# An antibody Fv against a Belliella receiver domain

## The starting interface

The starting design was an antibody Fv set against a CheY-like receiver domain-containing protein from Belliella. All structures and outcomes here came from prediction, and none was measured.

Target sequence: MNFEILIIDDDTSVLYYHEMMVIESGLSLHPKCFNNPTIALEYLNSNQDKSTEFLIFLDLNMPKMSGWEFLERLRKLDLDIFYKVVIVTSSLSQNDKIKSQNYSEIEGFWEKPLTVENCLSFLEKL

Starting Fv: VH: EVQLQESGAELMKPGASVKISCKATGYDFTFNLIEWIKQRPGHSLEWIGEILLRRGLTYYNEKVKGKVTFTADASSNTAYMQLSSLTSEDSAVYYCARRLSGEFYWGQGTTLTVSS VL: DIELTQSPATLSVTPGDSVSLSCRASQSIFEFLHWYQQKSHESPRLLIKYASILDSGIPSRFSGSGSGTDFTLSINSVETEDFGVYFCQQTASAPYTFGGGTKLDIK

Predicted complex (target, then binder):
Amino acid sequence: MNFEILIIDDDTSVLYYHEMMVIESGLSLHPKCFNNPTIALEYLNSNQDKSTEFLIFLDLNMPKMSGWEFLERLRKLDLDIFYKVVIVTSSLSQNDKIKSQNYSEIEGFWEKPLTVENCLSFLEKL
Amino acid sequence: EVQLQESGAELMKPGASVKISCKATGYDFTFNLIEWIKQRPGHSLEWIGEILLRRGLTYYNEKVKGKVTFTADASSNTAYMQLSSLTSEDSAVYYCARRLSGEFYWGQGTTLTVSS
Amino acid sequence: DIELTQSPATLSVTPGDSVSLSCRASQSIFEFLHWYQQKSHESPRLLIKYASILDSGIPSRFSGSGSGTDFTLSINSVETEDFGVYFCQQTASAPYTFGGGTKLDIK
């Protein structure tokens, strides 16, 4: 079983910071960072492999494609992959939290920034 | 400012082993993933692998399996690369680099010469 | 392993010229392509990350473009300090791999 970590956020500074937290926690040495969610979808589509489970740290508030649009497009593609999503967002809106309950693939809903402690606590759930 | 200081040039005989060090100095850095890269004249640069200093987690290029061993001393912020059973093919400049996102920030390099 | 092919192998130019350097991947690497400069007897220096993002402190005469398999490093109005070797690196898949380099020489 291979695990692959994706980090999706339009803010490059946030991407860098979150990557550091994932690596420092030991969750992955090779997380993939995408500041363009369209490219992240293309990556997933090109890397359909049932021996790999994807864990996606996903921002909601992205200008060209929101995190919600990303999730809907990913569902429509119906890829032959196993994946889980953790929402990492700048604001813990109650409306967004309620909306997240409609997505069984969402394993967490956290406020930015992602921390080493967040990553370690996620590992403990496995 | 974080700097990588590699150990000095080495002249070795075939069959020997050598250990090259890479020390992070300056401010405590928030990121301590160390990459190792080989540069031979007339050849493409070759990524050897990496070590996460504070946890000792490693990943090796499969082409160097059995040749290379990474270790780390977190208390001194130093990564080590040991090369065994040296041959003339191991003569190269060996860089350590820290990887932040996907990009590398390189040390000064260590020249290894393997000569009979 | 993902192979990166750089062209041309050597460019000879006069300061003030504009140049473009090519890096082609054997399969899609999306945007996971970085450009480095290496001057004689020096370690590599990062110029461009993720195909198009200038690293901090890099002059704006440098730019990068491309995605997928075809990537370009452009230098607008080459300066004397720009001469050296340029190479690309992919981080889409381990093992990470490098192109063979393009040498930028003064004419």

HC and LC denote the binder's heavy and light chains, each numbered sequentially rather than by an antibody scheme.

The heavy chain covered a target helix and the loop after it. HC F31, L33 and L52 gathered around target I23, while HC R99 formed a salt bridge with target E19. HC E50 and Y59 met target H30 in the loop. The light chain lay alongside, with LC F30 and F32 against a strand and a second helix, around target F34 and Y43. Each mutant was built from, and compared with, the best design so far, called the incumbent.

## CDR-H2 and the light-chain loops

The first mutant was HC L57T + HC G102N. HC L57, in CDR-H2, had rested on target G26, and HC G102, in CDR-H3, had only grazed target E19. In the computational screen, the pair was predicted to leave binding about unchanged, so the starting design stayed. The threonine lay against target L29, and the asparagine found no steady partner. Both positions seemed to tolerate a modest polar side chain.

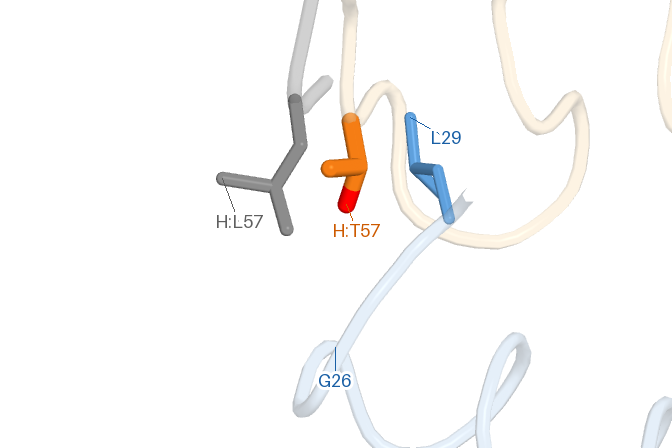
HC L57T beside target G26 and L29, with the old side chain gray, the new one orange and target residues blue. Each close-up shows one of several predicted models, with close polar atoms joined by dashes; a bond that most other predictions lack is treated as absent in the text.

LC E31L + LC F32N altered neighbors in CDR-L1. LC E31 had brushed target F34, N35 and I39, while LC F32 had pressed against target K32, F34 and Y43. Relative to the incumbent, this mutant made the predicted interaction far weaker. It could not be placed reliably on the target. Losing a ring that covered aromatic neighbors was a plausible cause, though the leucine may have contributed.

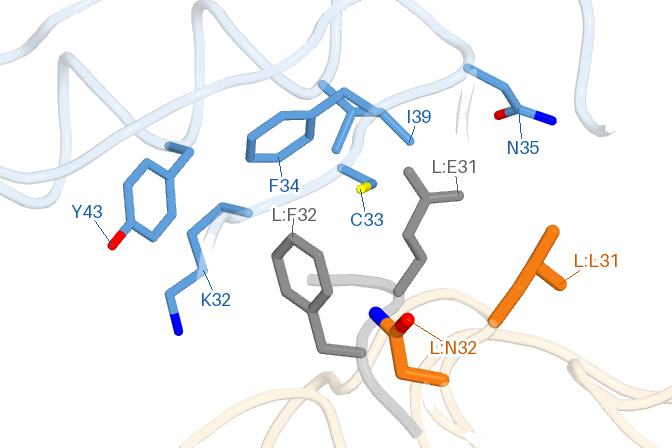
LC E31L + LC F32N near target K32, F34, N35, I39 and Y43.

Next came HC E50T + HC L100Q. HC E50, in CDR-H2, had touched target L29 and H30 and hydrogen-bonded to the histidine, whereas HC L100, in CDR-H3, had skimmed target E19 and I23. For this mutant, the computed affinity declined sharply. No dependable binding arrangement emerged. Threonine is shorter and uncharged, so it may have been unable to replace the glutamate's hydrogen bond.

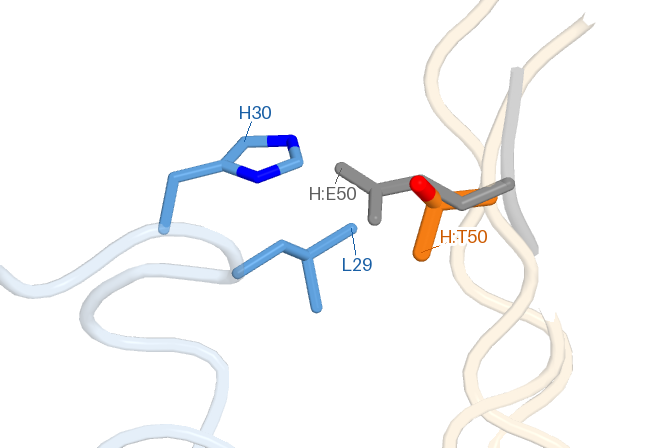
HC E50T with target L29 and H30.

LC F32K + LC Y96N replaced the ring lying on target K32, F34 and Y43, along with a CDR-L3 tyrosine that had grazed target H30. With these changes, predicted binding suffered greatly, and the Fv's placement became uncertain. Lysine would bring a positive charge near target K32 while giving up the flat aromatic surface, although the tyrosine's loss could also have mattered.

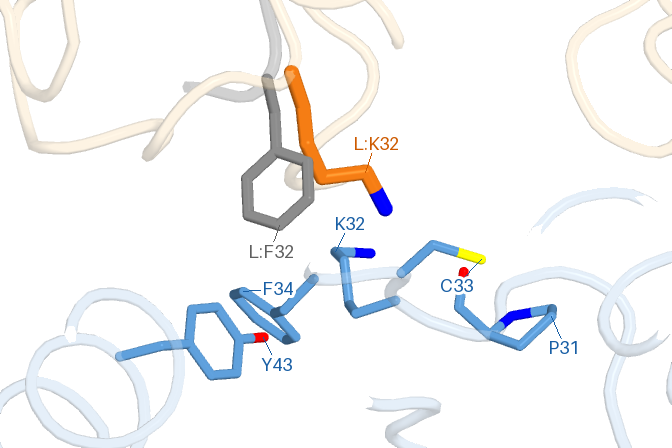
LC F32K, overlaid on the incumbent's pose, near target K32, F34 and Y43.

HC G102R + LC Y96R put arginines at two positions that had made only glancing contact, with target E19 and H30 respectively. The screen predicted that this would weaken binding severely, and it yielded no trustworthy complex. Such faint contacts did not explain the result. Two long, charged side chains may have been hard to accommodate near the junction of the antibody chains.

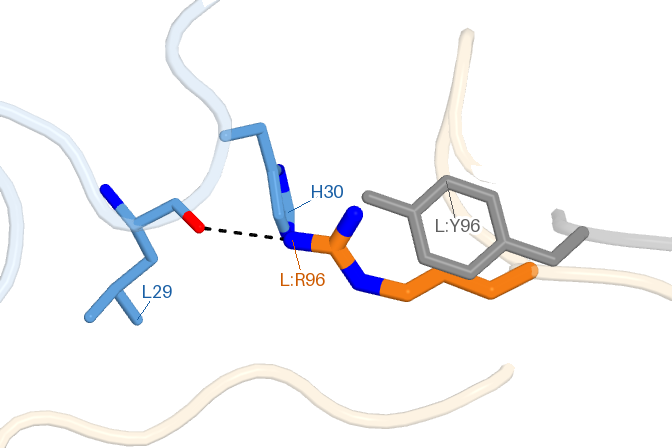
LC Y96R beside target L29 and H30.

HC L57T + LC E31W revisited the leucine on target G26 and the glutamate that had brushed target F34, N35 and I39. Compared with the incumbent, the modelled interaction was weaker, and its geometry was unresolved. Because HC L57T had been tolerated earlier, suspicion fell on the tryptophan, through either its bulk or the loss of the acid.

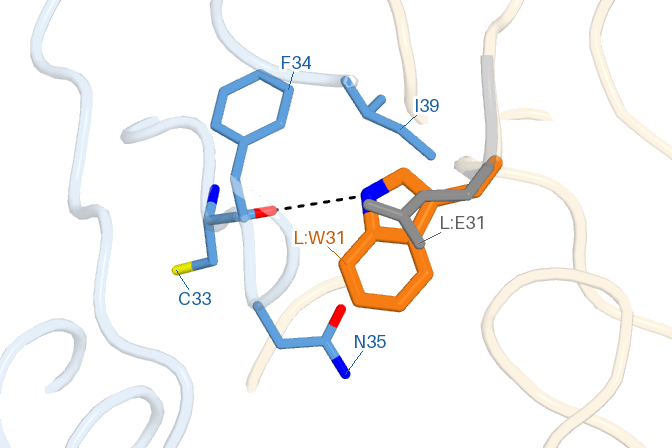
LC E31W near target F34, N35 and I39.

## The helices bearing target I23 and Y43

In HC L33A + HC G102S, the CDR-H1 leucine had sat against target I23, and the glycine had lain at the edge of target E19. This mutant's predicted affinity fell steeply, with no reliable fit to the target. HC position 102 had already accepted asparagine, so the likelier cause was the alanine, which would leave a gap beside the hydrophobic isoleucine.

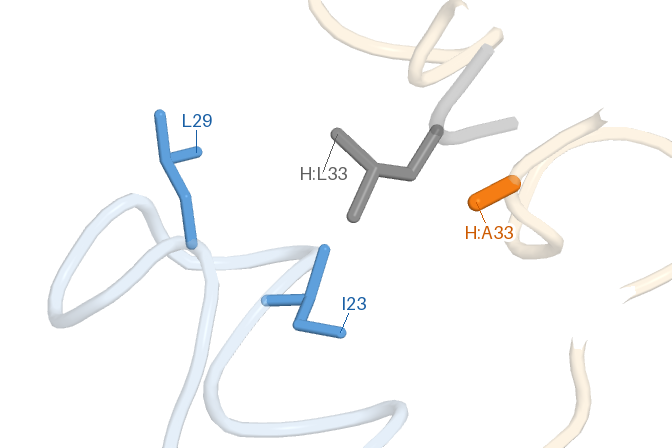
HC L33A with target I23 and L29.

HC L33D + HC L100D exchanged two leucines for aspartates. The first had rested on target I23, and the second had skimmed target E19 and I23. Here, computed binding suffered heavily, and no convincing complex formed. Burying a carboxylate against a hydrophobic surface is costly, and the nearby target E19 may have added repulsion.

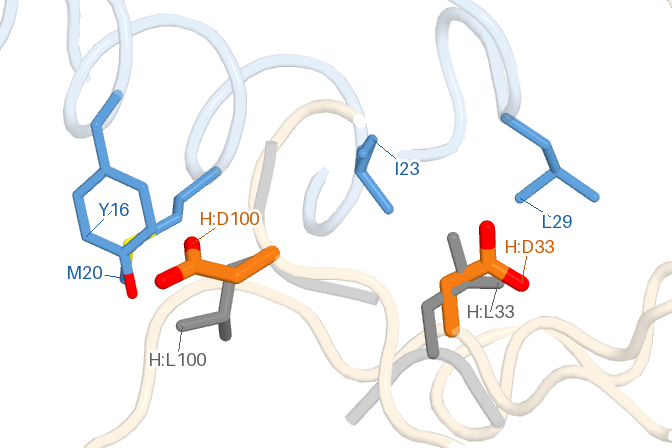
HC L33D + HC L100D, overlaid on the incumbent's pose, near target Y16, M20, I23 and L29.

HC L100G + LC F30Q removed that same lightly engaged CDR-H3 leucine and a CDR-L1 ring that had spanned target I39, E42, Y43 and S46. In the screen, the pair was predicted to weaken binding greatly. The Fv's position was again uncertain. Glutamine probably covered the helix less well than phenylalanine, and glycine may have loosened CDR-H3.

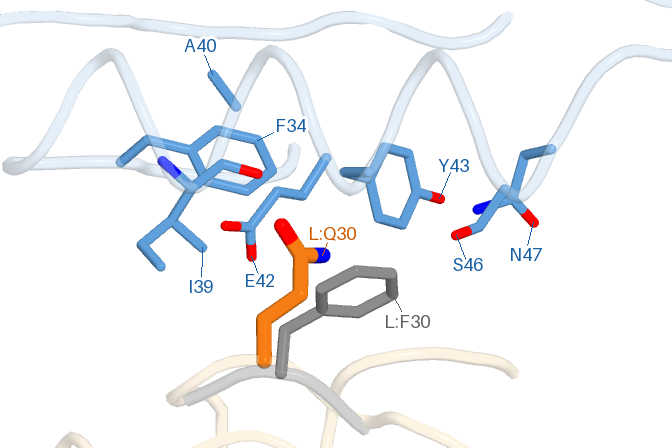
LC F30Q, overlaid on the incumbent's pose, near target I39, E42, Y43 and S46.

## Around target M20 and H30

HC F31Y + LC A94V enlarged two side chains. HC F31, in CDR-H1, had lain on target M20 and I23, while LC A94, in CDR-L3, had lacked a steady partner. Relative to the incumbent, the predicted interaction was stronger, and this mutant took its place. The tyrosine met target M20 and E24, and the valine reached target H30. A hydroxyl may have suited the acidic edge of the helix, and valine added nonpolar contact, but their contributions could not be separated.

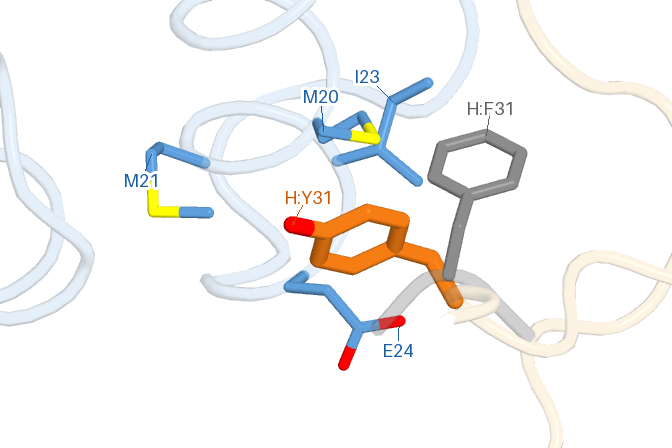
HC F31Y among target M20, M21, I23 and E24.

HC E50L + LC V94Q changed the glutamate that had touched target L29 and hydrogen-bonded to target H30, together with the new valine on that histidine. For this mutant, the expected affinity declined drastically, and no reliable placement was found. Leucine cannot form the glutamate's hydrogen bond, and disturbing two partners of target H30 at once may have compounded the loss.

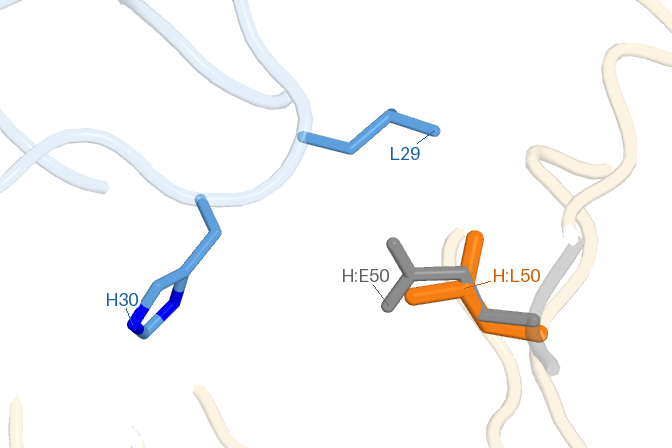
HC E50L beside target L29 and H30.

HC L57I + HC S101H followed. The leucine had rested on target G26, and the CDR-H3 serine had hydrogen-bonded to target E19. With this pair, modelled binding improved, and both changes entered the incumbent. The histidine kept the bond to target E19 while lying against target Y16 and M20. The isoleucine met target L29, as HC L33 now did too. Histidine plausibly helped by combining a polar group with a ring, though better coverage of target L29 may also have counted.

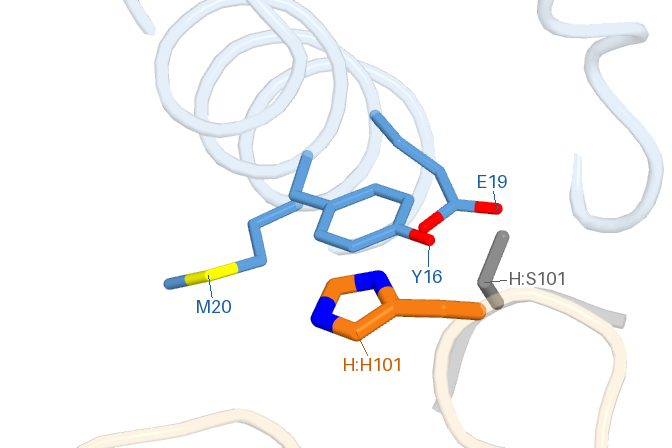
HC S101H with target Y16, E19 and M20.

## Target E24 and the light-chain flank

HC Y31F + HC L52G altered a tyrosine that by now lay on target M20 and I23, and a CDR-H2 leucine bridging target I23 and L29. The screen predicted weaker binding. The phenylalanine touched target M20, M21 and E24, the glycine made no lasting contact, and HC I57 picked up target G26. Removing the leucine probably opened a gap in the hydrophobic center, although the missing hydroxyl could have shared the blame.

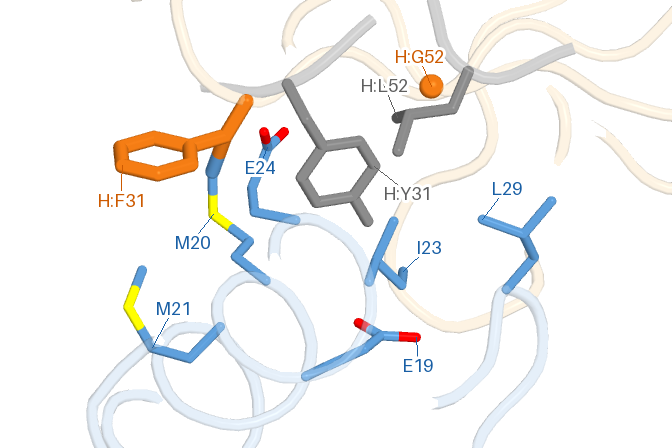
HC Y31F + HC L52G near target M20, M21, I23, E24 and L29.

In HC R54N + LC V94Q, the CDR-H2 arginine had formed a salt bridge with target E24 in the incumbent, and the valine had leaned on target H30. Against the incumbent, the computed interaction was weaker. The asparagine had no steady partner, the glutamine still touched target H30, and LC T91 lost a backbone hydrogen bond to target K32. Either lost polar contact might explain the decline. Since LC V94Q allowed a defined complex here, HC E50L looked the likelier cause of the earlier collapse.

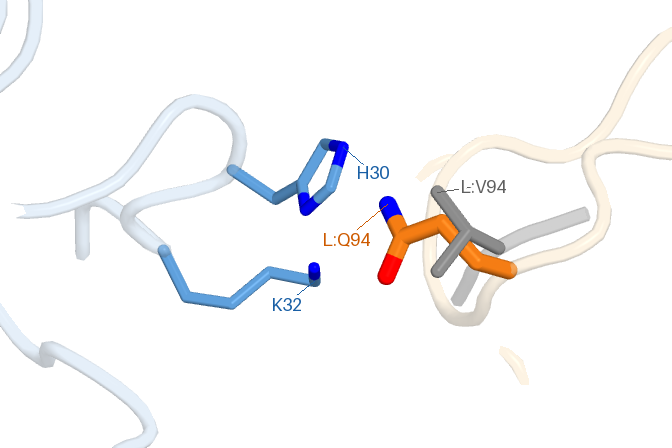
LC V94Q with target H30 and K32.

HC E50Y + LC F30W introduced two large rings. The glutamate had engaged target L29 and H30, and the phenylalanine had covered target I39, E42 and Y43. For this mutant, predicted affinity declined, and the Fv shifted. The tyrosine touched target I23 and hydrogen-bonded to the backbone of target L29, while the tryptophan lay on target I39, Y43 and S46. HC Y31 and L33 both lost target I23, and HC L33 also lost target L29. New contacts with target M21 and E24 apparently did not repay the displaced core and the missing bond to target H30.

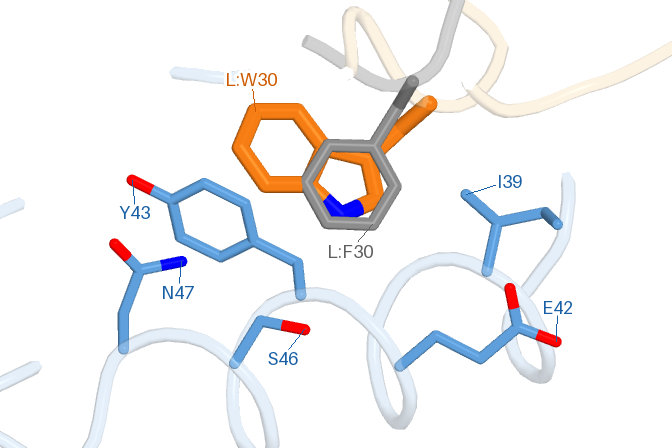
LC F30W near target I39, E42, Y43 and S46.

HC N32L + LC A92V changed a CDR-H1 asparagine with no steady target contact and a CDR-L3 alanine whose backbone had hydrogen-bonded to target K32. Here, predicted binding improved, making this mutant the incumbent. The valine kept the backbone bond and reached target Y43, plausibly filling space beside that ring. The leucine still had no lasting contact, so any effect it had was probably indirect.

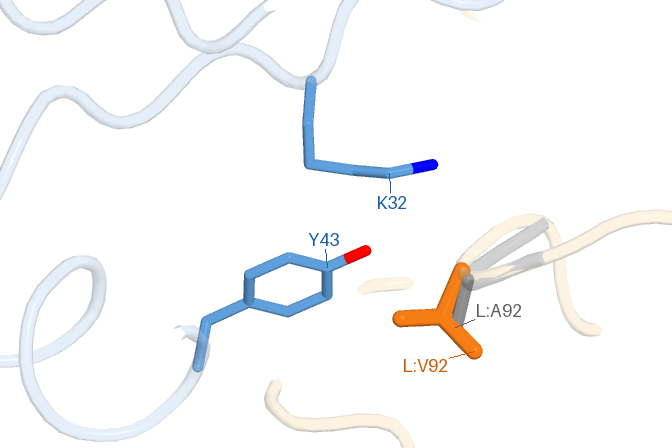
LC A92V with target K32 and Y43.

In HC Y31F + HC H101W, the tyrosine had covered target M20, I23 and E24, and the histidine had touched target Y16 and M20 while hydrogen-bonding to target E19. The screen predicted that the pair would weaken binding. The phenylalanine kept the tyrosine's contacts, but the tryptophan retained only target Y16. HC T30 also lost target M20, and HC L33 lost target L29. The lost bond to target E19 was a likely cause, though HC Y31F was never tested alone.

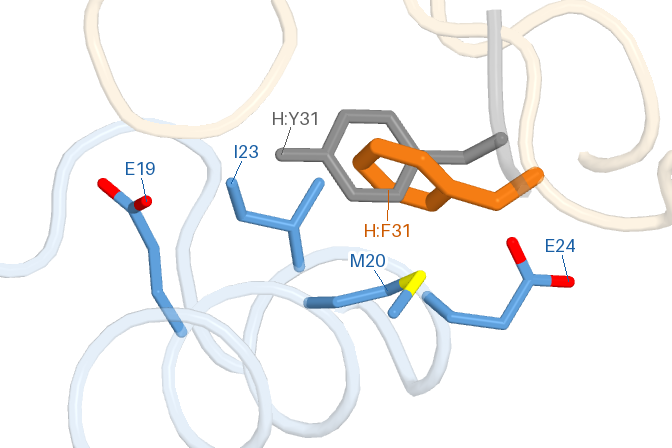
HC Y31F among target E19, M20, I23 and E24.

## The assembled interface

The best design carried HC F31Y + HC N32L + HC L57I + HC S101H + LC A92V + LC A94V. It was predicted to bind far better than the starting Fv, with a confidently modelled interface.

Final Fv: VH: EVQLQESGAELMKPGASVKISCKATGYDFTYLLIEWIKQRPGHSLEWIGEILLRRGITYYNEKVKGKVTFTADASSNTAYMQLSSLTSEDSAVYYCARRLHGEFYWGQGTTLTVSS VL: DIELTQSPATLSVTPGDSVSLSCRASQSIFEFLHWYQQKSHESPRLLIKYASILDSGIPSRFSGSGSGTDFTLSINSVETEDFGVYFCQQTVSVPYTFGGGTKLDIK

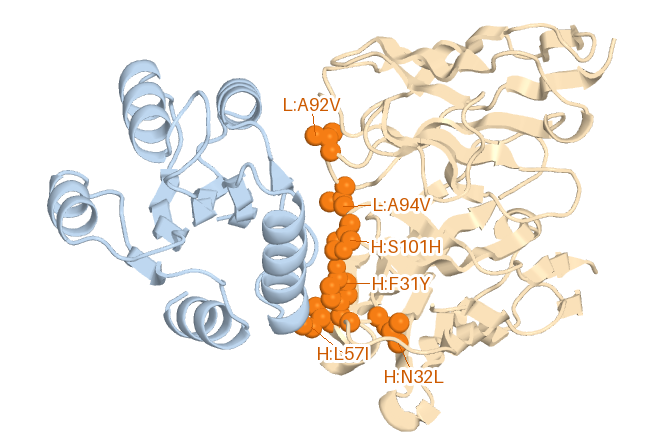
The final complex, with the target pale blue, the binder pale orange and side chains that differ from the start shown as orange spheres.

Because changes came in pairs, the preferences at single positions remained inferences. The predictions favored a hydrophobic center over target M20, I23 and L29, supplied by a tyrosine at HC 31, leucines at HC 33 and 52, and an isoleucine at HC 57. Around it, they favored well-placed polar partners: HC E50 for target H30, HC H101 for target E19, and CDR-H2 arginines near target E24. On the light chain, they favored phenylalanines at LC 30 and 32 over the patch around target F34 and Y43, with compact valines at LC 92 and 94 reaching target Y43 and H30.

The predictions argued against shrinking or charging the central leucines, making the light-chain rings polar, replacing HC E50, or introducing tryptophan at LC 30, LC 31 or HC 101. Even the lightly engaged HC L100 and LC Y96 were replaced only in mutants that fared much worse. Overall, the predictions favored modest additions of surface that preserved the existing hydrogen bonds.